Nanobody substitutions against a bacterial RNA polymerase ECF-type sigma factor

Target sequence: MKNLSDELIWRSLKEGNIEAFEILFKNFYPRLFNYGLKISRDIVLTEDSLQDFFLYIYERRQNLSSLETIAPYLFSSYRRFIIKMIQKGKKSRMLRDLDKNMIDLQFTPEEVITKQEATSFREKNLTLILNKLPKRQREVIYLKYYCDLKTIEIAEVMEINYQSVVNTIHKAIKNLREDVSISHLLNS

Starting nanobody: QVQLVETGGGLVQAGGSLRLSCAASGSISSINFMGWFRQAPGKEREFVATISWRGGGTYYADSVKGRFTISRDNGKNMVYLQMHSLKPEDTAIYYCAADDGPLPPSSNDADYWGQGTQVTVSS

Co-folded model of the target and the binder:
Amino acid sequence: MKNLSDELIWRSLKEGNIEAFEILFKNFYPRLFNYGLKISRDIVLTEDSLQDFFLYIYERRQNLSSLETIAPYLFSSYRRFIIKMIQKGKKSRMLRDLDKNMIDLQFTPEEVITKQEATSFREKNLTLILNKLPKRQREVIYLKYYCDLKTIEIAEVMEINYQSVVNTIHKAIKNLREDVSISHLLNS
Amino acid sequence: QVQLVETGGGLVQAGGSLRLSCAASGSISSINFMGWFRQAPGKEREFVATISWRGGGTYYADSVKGRFTISRDNGKNMVYLQMHSLKPEDTAIYYCAADDGPLPPSSNDADYWGQGTQVTVSS
Repeated sequence: MKNLSDELIWRSLKEGNIEAFEILFKNFYPRLFNYGLKISRDIVLTEDSLQDFFLYIYERRQNLSSLETIAPYLFSSYRRFIIKMIQKGKKSRMLRDLDKNMIDLQFTPEEVITKQEATSFREKNLTLILNKLPKRQREVIYLKYYCDLKTIEIAEVMEINYQSVVNTIHKAIKNLREDVSISHLLNS
Repeated sequence: QVQLVETGGGLVQAGGSLRLSCAASGSISSINFMGWFRQAPGKEREFVATISWRGGGTYYADSVKGRFTISRDNGKNMVYLQMHSLKPEDTAIYYCAADDGPLPPSSNDADYWGQGTQVTVSS
């Protein structure tokens, strides 16, 4: 029901409706915060950047592009915003390319356990198995399963082409199946 | 610094097609978006289309959606605007723009601008 009104919420925001901004903020702040924290690994920086990001959107609201869906726009824009903020805060230029192209996203045991309780899937070592994945594969899995983004939306967020996302998902699932199979063998 | 050079403008009959090209040079590795704006005589410059320089995001003004297609070739540092079903109302100077900000530009706030190319659509 809430997802069916994305166009209305966004249009109302562009027209200056403060209540639409409050709905946008409430619906997206927790997910964007968790994602930003994965990128920065710094709670204070993430809070500051996300507050600045929402202020930036509010101040520009009348000039924003028309949207059919909000999530991919906000995730991709915030990803660019926080990476730029991290890079401005660093003195070393050698780290900028690593930060820009590949985030080192780590799954926590708490979020993995919560996801397993919401599904019928059970694997004792899933957090460890997930964190063994290459960086790009971890981010794609996080966006797909923890942020509920479609493949085309993930391509927009990560700024890679659609086929690259498809290939990355395929590789990630293959690696997970192999590691889960090994884990079952060792535990049995 | 980024330099942008537009080509492909000209005179076309209503209902016709035209393809604009923009060559980018200079410090383009930092750019997040490339796009097209236009300015008709006596009007303010207005947004036409924007494309993510990496990935697949495209954004269009409502007035051109379905008729215009923005695309890019990163190997040649080129951005294109394919225009179909042209109307006299599309007559304008078309500007290429580039931006390194977090949001796709949809107003006159892009960082870099070309010199523009004239498109004239006759009835």

The site is mostly helical, with aromatic target residues (Y56, Y73, F81), basic ones (R60, R80, K84) and loop segments around S65 and E159. The nanobody's CDR3 lies against the aromatic and basic side chains, CDR2 reaches target S65, Y73 and E159, and CDR1 rests on target R80. Numbering runs sequentially along each chain rather than following an antibody scheme. All structures and binding changes here come from computational prediction and scoring, not from measurement.

1. L103I, in CDR3, is favored by the calculation and becomes the current lead. Isoleucine packs on target Y56 and Y73 just as leucine does, while binder P102 gains packing on target R80. Branching closer to the backbone may settle the loop while keeping the position hydrophobic.

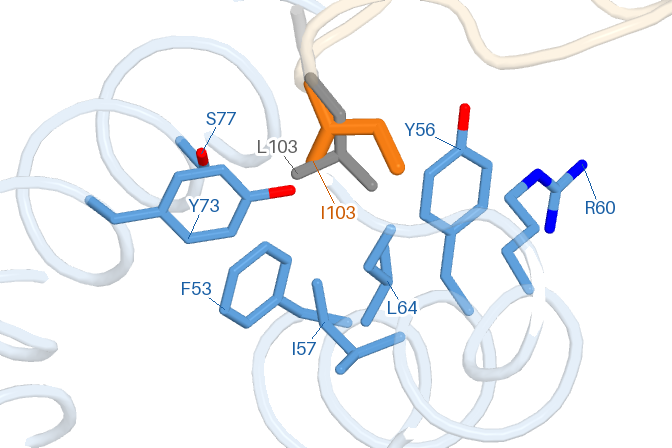
L103I near target F53, Y56 and Y73, with the old side chain gray, the new one orange and target residues blue. In every panel, a dashed line is a polar contact in that particular model; the text counts only contacts that most of the models share.

2. S107G+D109L, both in CDR3, is superior by the score and is carried forward. Position 107 only grazes target N63 before and after. D109 gives up a salt bridge with target R60, and leucine finds no steady partner. The bridge appears dispensable, but the contacts do not explain the gain or assign it to either substitution.

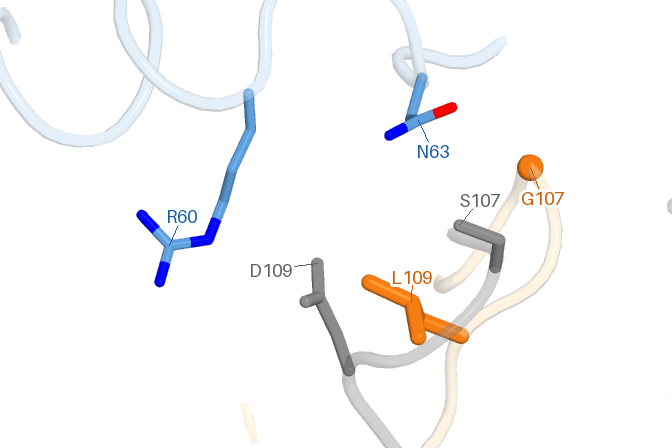
S107G+D109L beside target R60 and N63.

3. S106M is strongly disfavored by the calculation. In the current lead, this CDR3 serine hydrogen-bonds to the backbone of target N63 and S65; with methionine, the nanobody cannot be placed reliably. A long side chain without a hydroxyl probably fits poorly against that stretch of backbone.

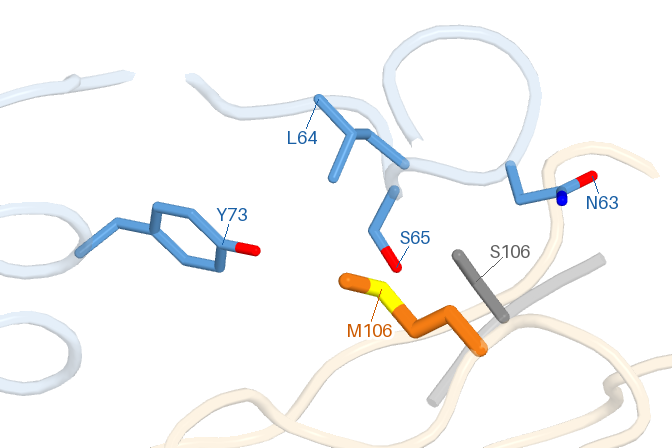
S106M beside target N63, L64 and S65.

4. G101H, in CDR3, is far superior by the score and becomes the current lead. Glycine hardly reaches target R80, whereas histidine packs on target Y56, and the pose shifts. Binder I103 trades target Y73 for F53 and S77, and framework Y60 gains a backbone hydrogen bond to target S65. Binder P102 leaves target Y56, and binder S106 loses its bond to target N63. Ring-on-ring packing and the reseated I103 plausibly outweigh those losses.

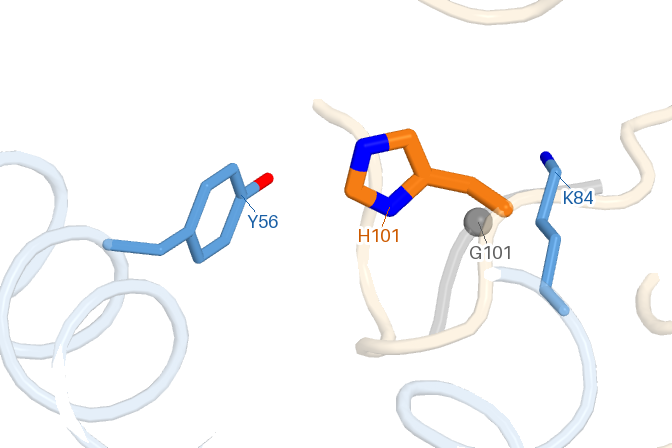
G101H with target Y56 and K84.

5. S106P is inferior by the score and is dropped. In the shifted pose serine only brushes target Y56, while proline packs on target N63, L64 and S65. However, binder Y60 loses its bond to target S65, and I103 loses target S77. The new packing may cost more elsewhere than it returns, even though binder R54 no longer sits near the like charge of target K100.

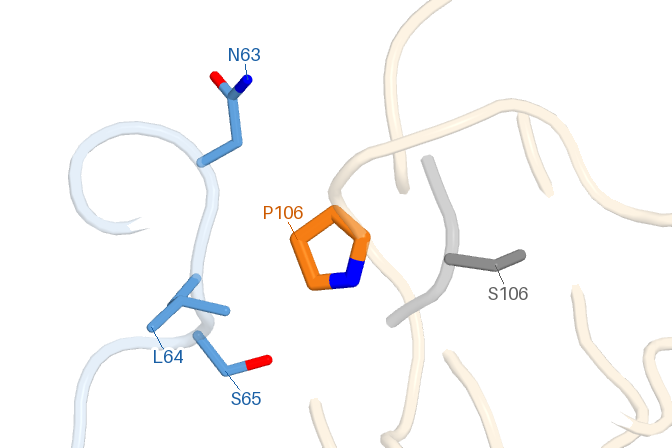
S106P near target N63, L64 and S65, with the old binder laid onto the new pose.

6. N32L+G57T+S106P+G107S is favored by the calculation, and all four substitutions enter the current lead. In CDR2, threonine packs on target E156, where glycine has no steady contact. In CDR1, position 32 loosens its packing on target R80. In CDR3, P106 now has no steady partner and the restored S107 grazes target R60. Binder R54 moves from target K100 to pack on N101 and E159, and framework K65 hydrogen-bonds to the backbone of target S66. A better-seated CDR2 may explain the gain, though no substitution can be credited alone. Proline at 106, disfavored by itself, is tolerated in this combination.

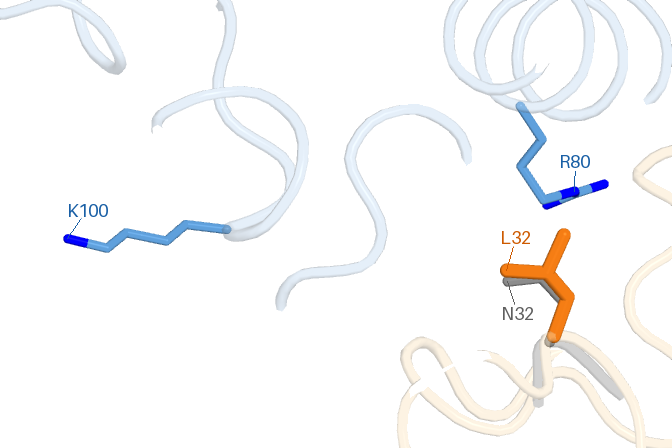
N32L with target R80 and K100.

7. P105V, in CDR3, is heavily disfavored by the calculation. Proline packs on target L64; valine instead meets target Y56, R60 and N63, and binder P106 moves onto target N63 and L64. Hydrogen bonds from binder K65 to target S66 and from the binder P104 backbone to target Y73 disappear. Proline's ring probably holds a loop shape that matters more than added packing.

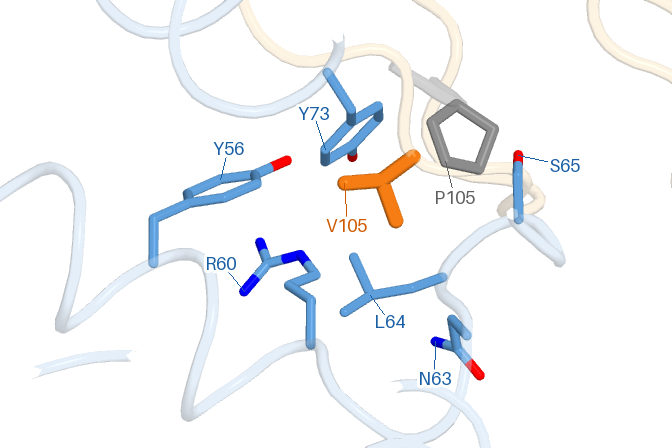
P105V among target Y56, R60, N63 and L64.

8. T57Y+D100N+P102V+P104E is far inferior by the score. No dependable pose emerges. The set alters the threonine resting on target E156, neutralizes the aspartate paired with target K84, and replaces the prolines packed on target R80, F81 and K84 (P102) and on Y73 (P104). Lost charge pairing and a looser CDR3 are both plausible causes, but cannot be separated here.

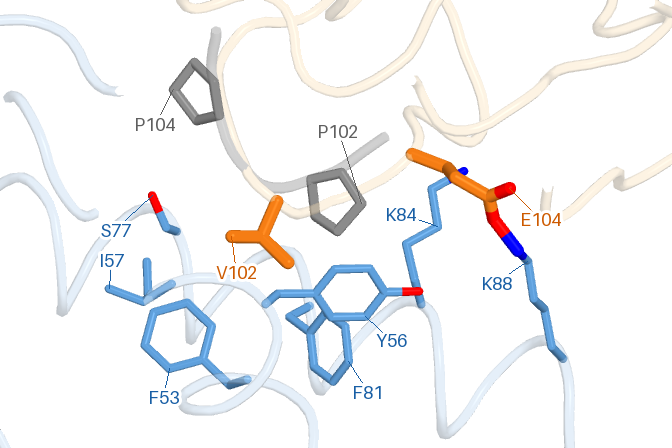
P102V+P104E near target Y56, S77, F81 and K84.

9. F33L, in CDR1, is strongly disfavored by the calculation. Phenylalanine packs on target R80, and the leucine variant has no convincing placement. A flat aromatic face suits arginine, possibly through a cation–π interaction, which leucine cannot supply despite being hydrophobic.

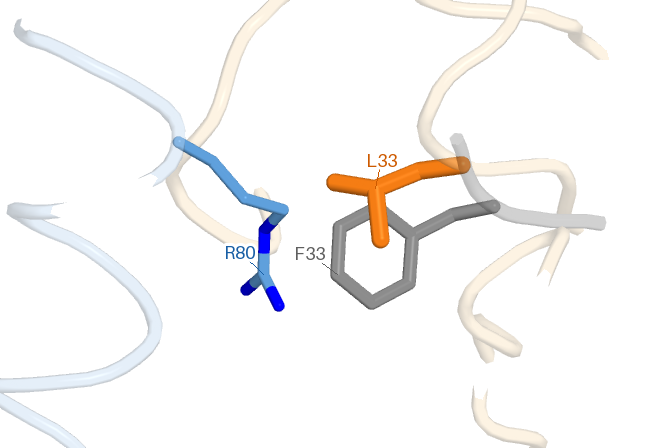
F33L beside target R80.

10. I103P scores as far inferior to the current lead. Isoleucine packs on target F53, Y56, S77 and F81, while proline leaves the binding position uncertain. Its short ring likely cannot fill this aromatic patch, and it may over-constrain an already proline-rich loop.

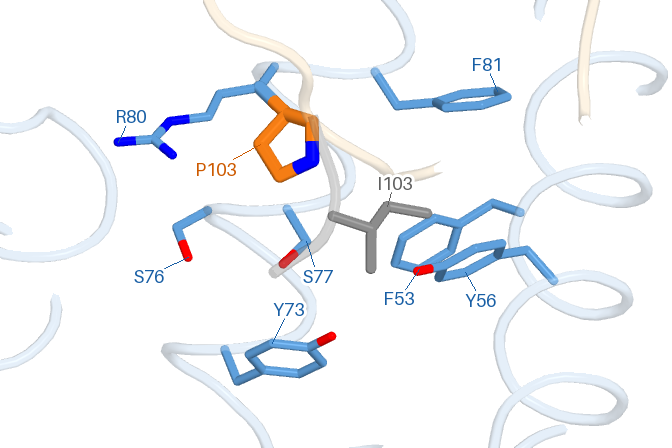
I103P among target F53, Y56, S77 and F81.

11. Y59I, in CDR2, is disfavored by a wide margin. Tyrosine packs on target S65 and Y73, but isoleucine keeps only Y73. Binder S52 also loses its hydrogen bond to target E159, and binder P105 leaves target L64. The smaller side chain seems unable to span the target loop and helix together.

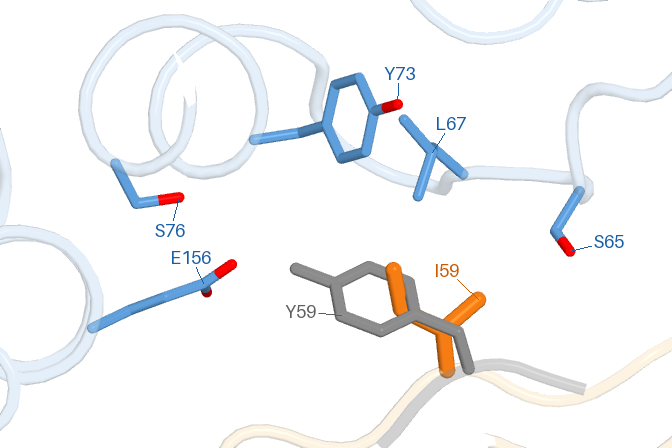
Y59I near target S65, Y73 and E156.

12. H101G is far inferior by the score. Returning to glycine removes the ring packed on target Y56, and the complex is no longer predicted with confidence. This agrees with trial 4: histidine helps in both backgrounds, probably by bracing CDR3 against the tyrosine.

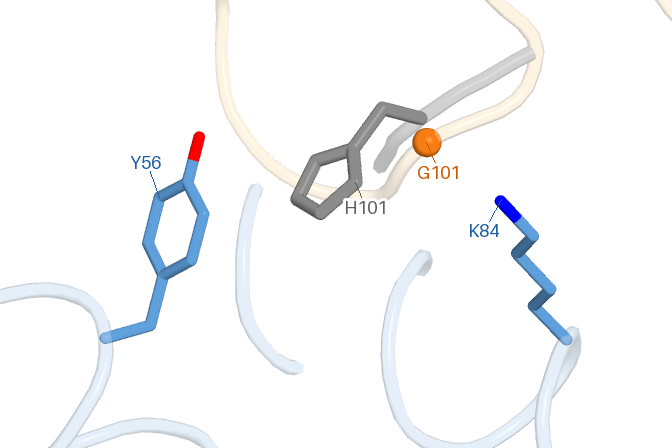
H101G with target Y56 and K84.

13. P102D is strongly disfavored by the calculation. Proline packs on target R80, F81 and K84, with a backbone hydrogen bond to R80; aspartate yields no reliable pose. An acid might seem suited to those basic neighbors, but the position appears to need a rigid, nonpolar ring more than a complementary charge.

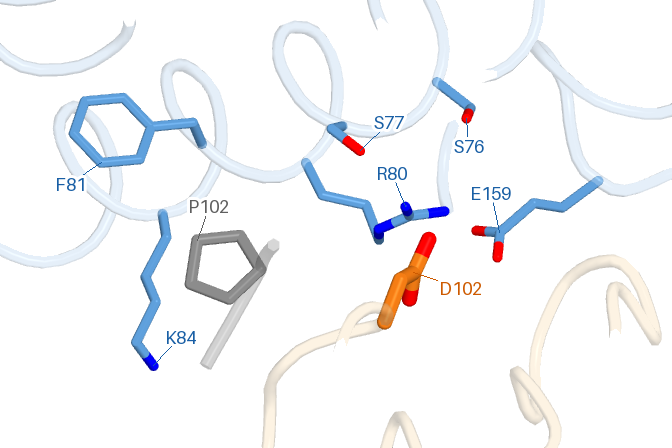
P102D near target R80, F81 and K84, with the variant laid onto the earlier design's pose.

14. Y59L+P104Y is markedly inferior by the score, a large drop. Leucine merely grazes target S65 and loses Y73. Tyrosine at 104 scarcely meets target Y73, where proline provides packing and a backbone hydrogen bond. Binder S52, K65 and I103 also lose target E159, S66 and S77, respectively. The result echoes Y59I, although either substitution could be responsible.

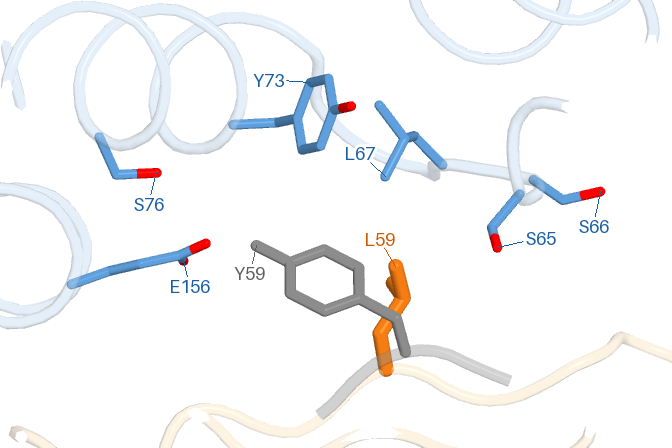
Y59L near target S65, L67 and Y73.

15. G55M+D100F is heavily disfavored by the calculation. In CDR2, methionine packs on target E159 and I160, where glycine only skims E159. In CDR3, phenylalanine replaces the salt bridge to target K84 with a backbone hydrogen bond. The pose shifts, and binder S52 and R54 lose target E159, with R54 also leaving N101. Added bulk, the missing charge or both may unseat the nanobody.

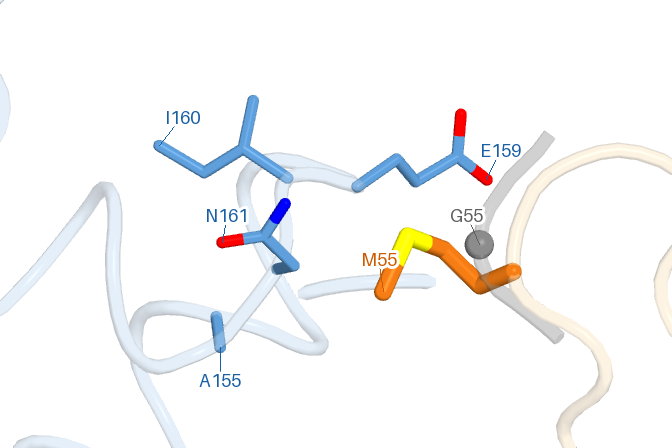
G55M beside target E159 and I160.

16. I103D is far inferior by the score. The packing of isoleucine on target F53, Y56, S77 and F81 gives way to an unresolved pose. Placing a carboxylate among aromatic rings likely costs hydration with little in return. Of the residues tried here, only the larger aliphatic ones are tolerated.

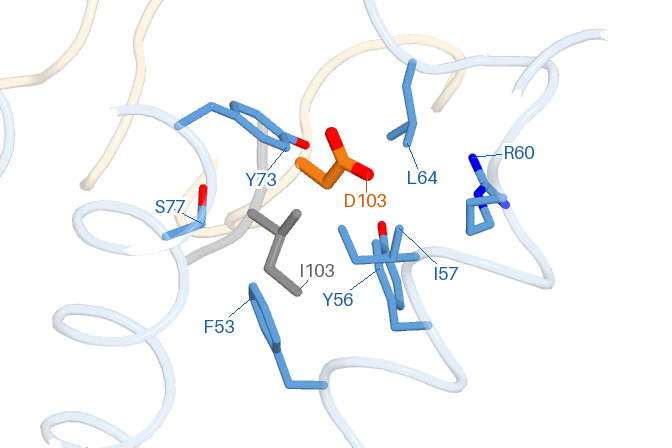
I103D near target F53, Y56 and S77, with the variant laid onto the earlier design's pose.

The best design overall comes from trial 6 and carries N32L+G57T+G101H+L103I+S106P+D109L, with position 107 back at serine. It is far superior to the start by the score, and its interface is confidently predicted.

Final nanobody: QVQLVETGGGLVQAGGSLRLSCAASGSISSILFMGWFRQAPGKEREFVATISWRGGTTYYADSVKGRFTISRDNGKNMVYLQMHSLKPEDTAIYYCAADDHPIPPPSNLADYWGQGTQVTVSS

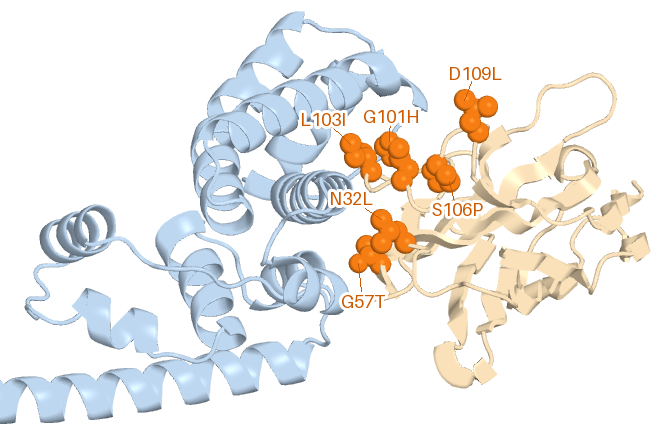
The whole final complex, with the target pale blue, the binder pale orange and side chains that differ from the start as orange spheres.

For this target, the predictions favor a firmly shaped CDR3 over the aromatic patch: histidine at 101 against target Y56, isoleucine at 103 against F53, Y56, S77 and F81, and prolines at 102 and 105 against R80 and F81 and against L64, respectively. They also favor aromatic residues on the flanks, with binder F33 on target R80 and binder Y59 across target S65 and Y73.

Binder P104 on target Y73 and the salt bridge from binder D100 to target K84 look worth keeping, though neither is tested alone. The modelled rim adds binder S52, R54 and T57 around target E156 and E159, plus framework Y60, D62 and K65 near target K14, S65 and S66. The predictions argue against acids at 102 or 103, proline at 103, glycine at 101, aliphatic replacements at 33 or 59, methionine at 106, and new packing that displaces established hydrogen bonds.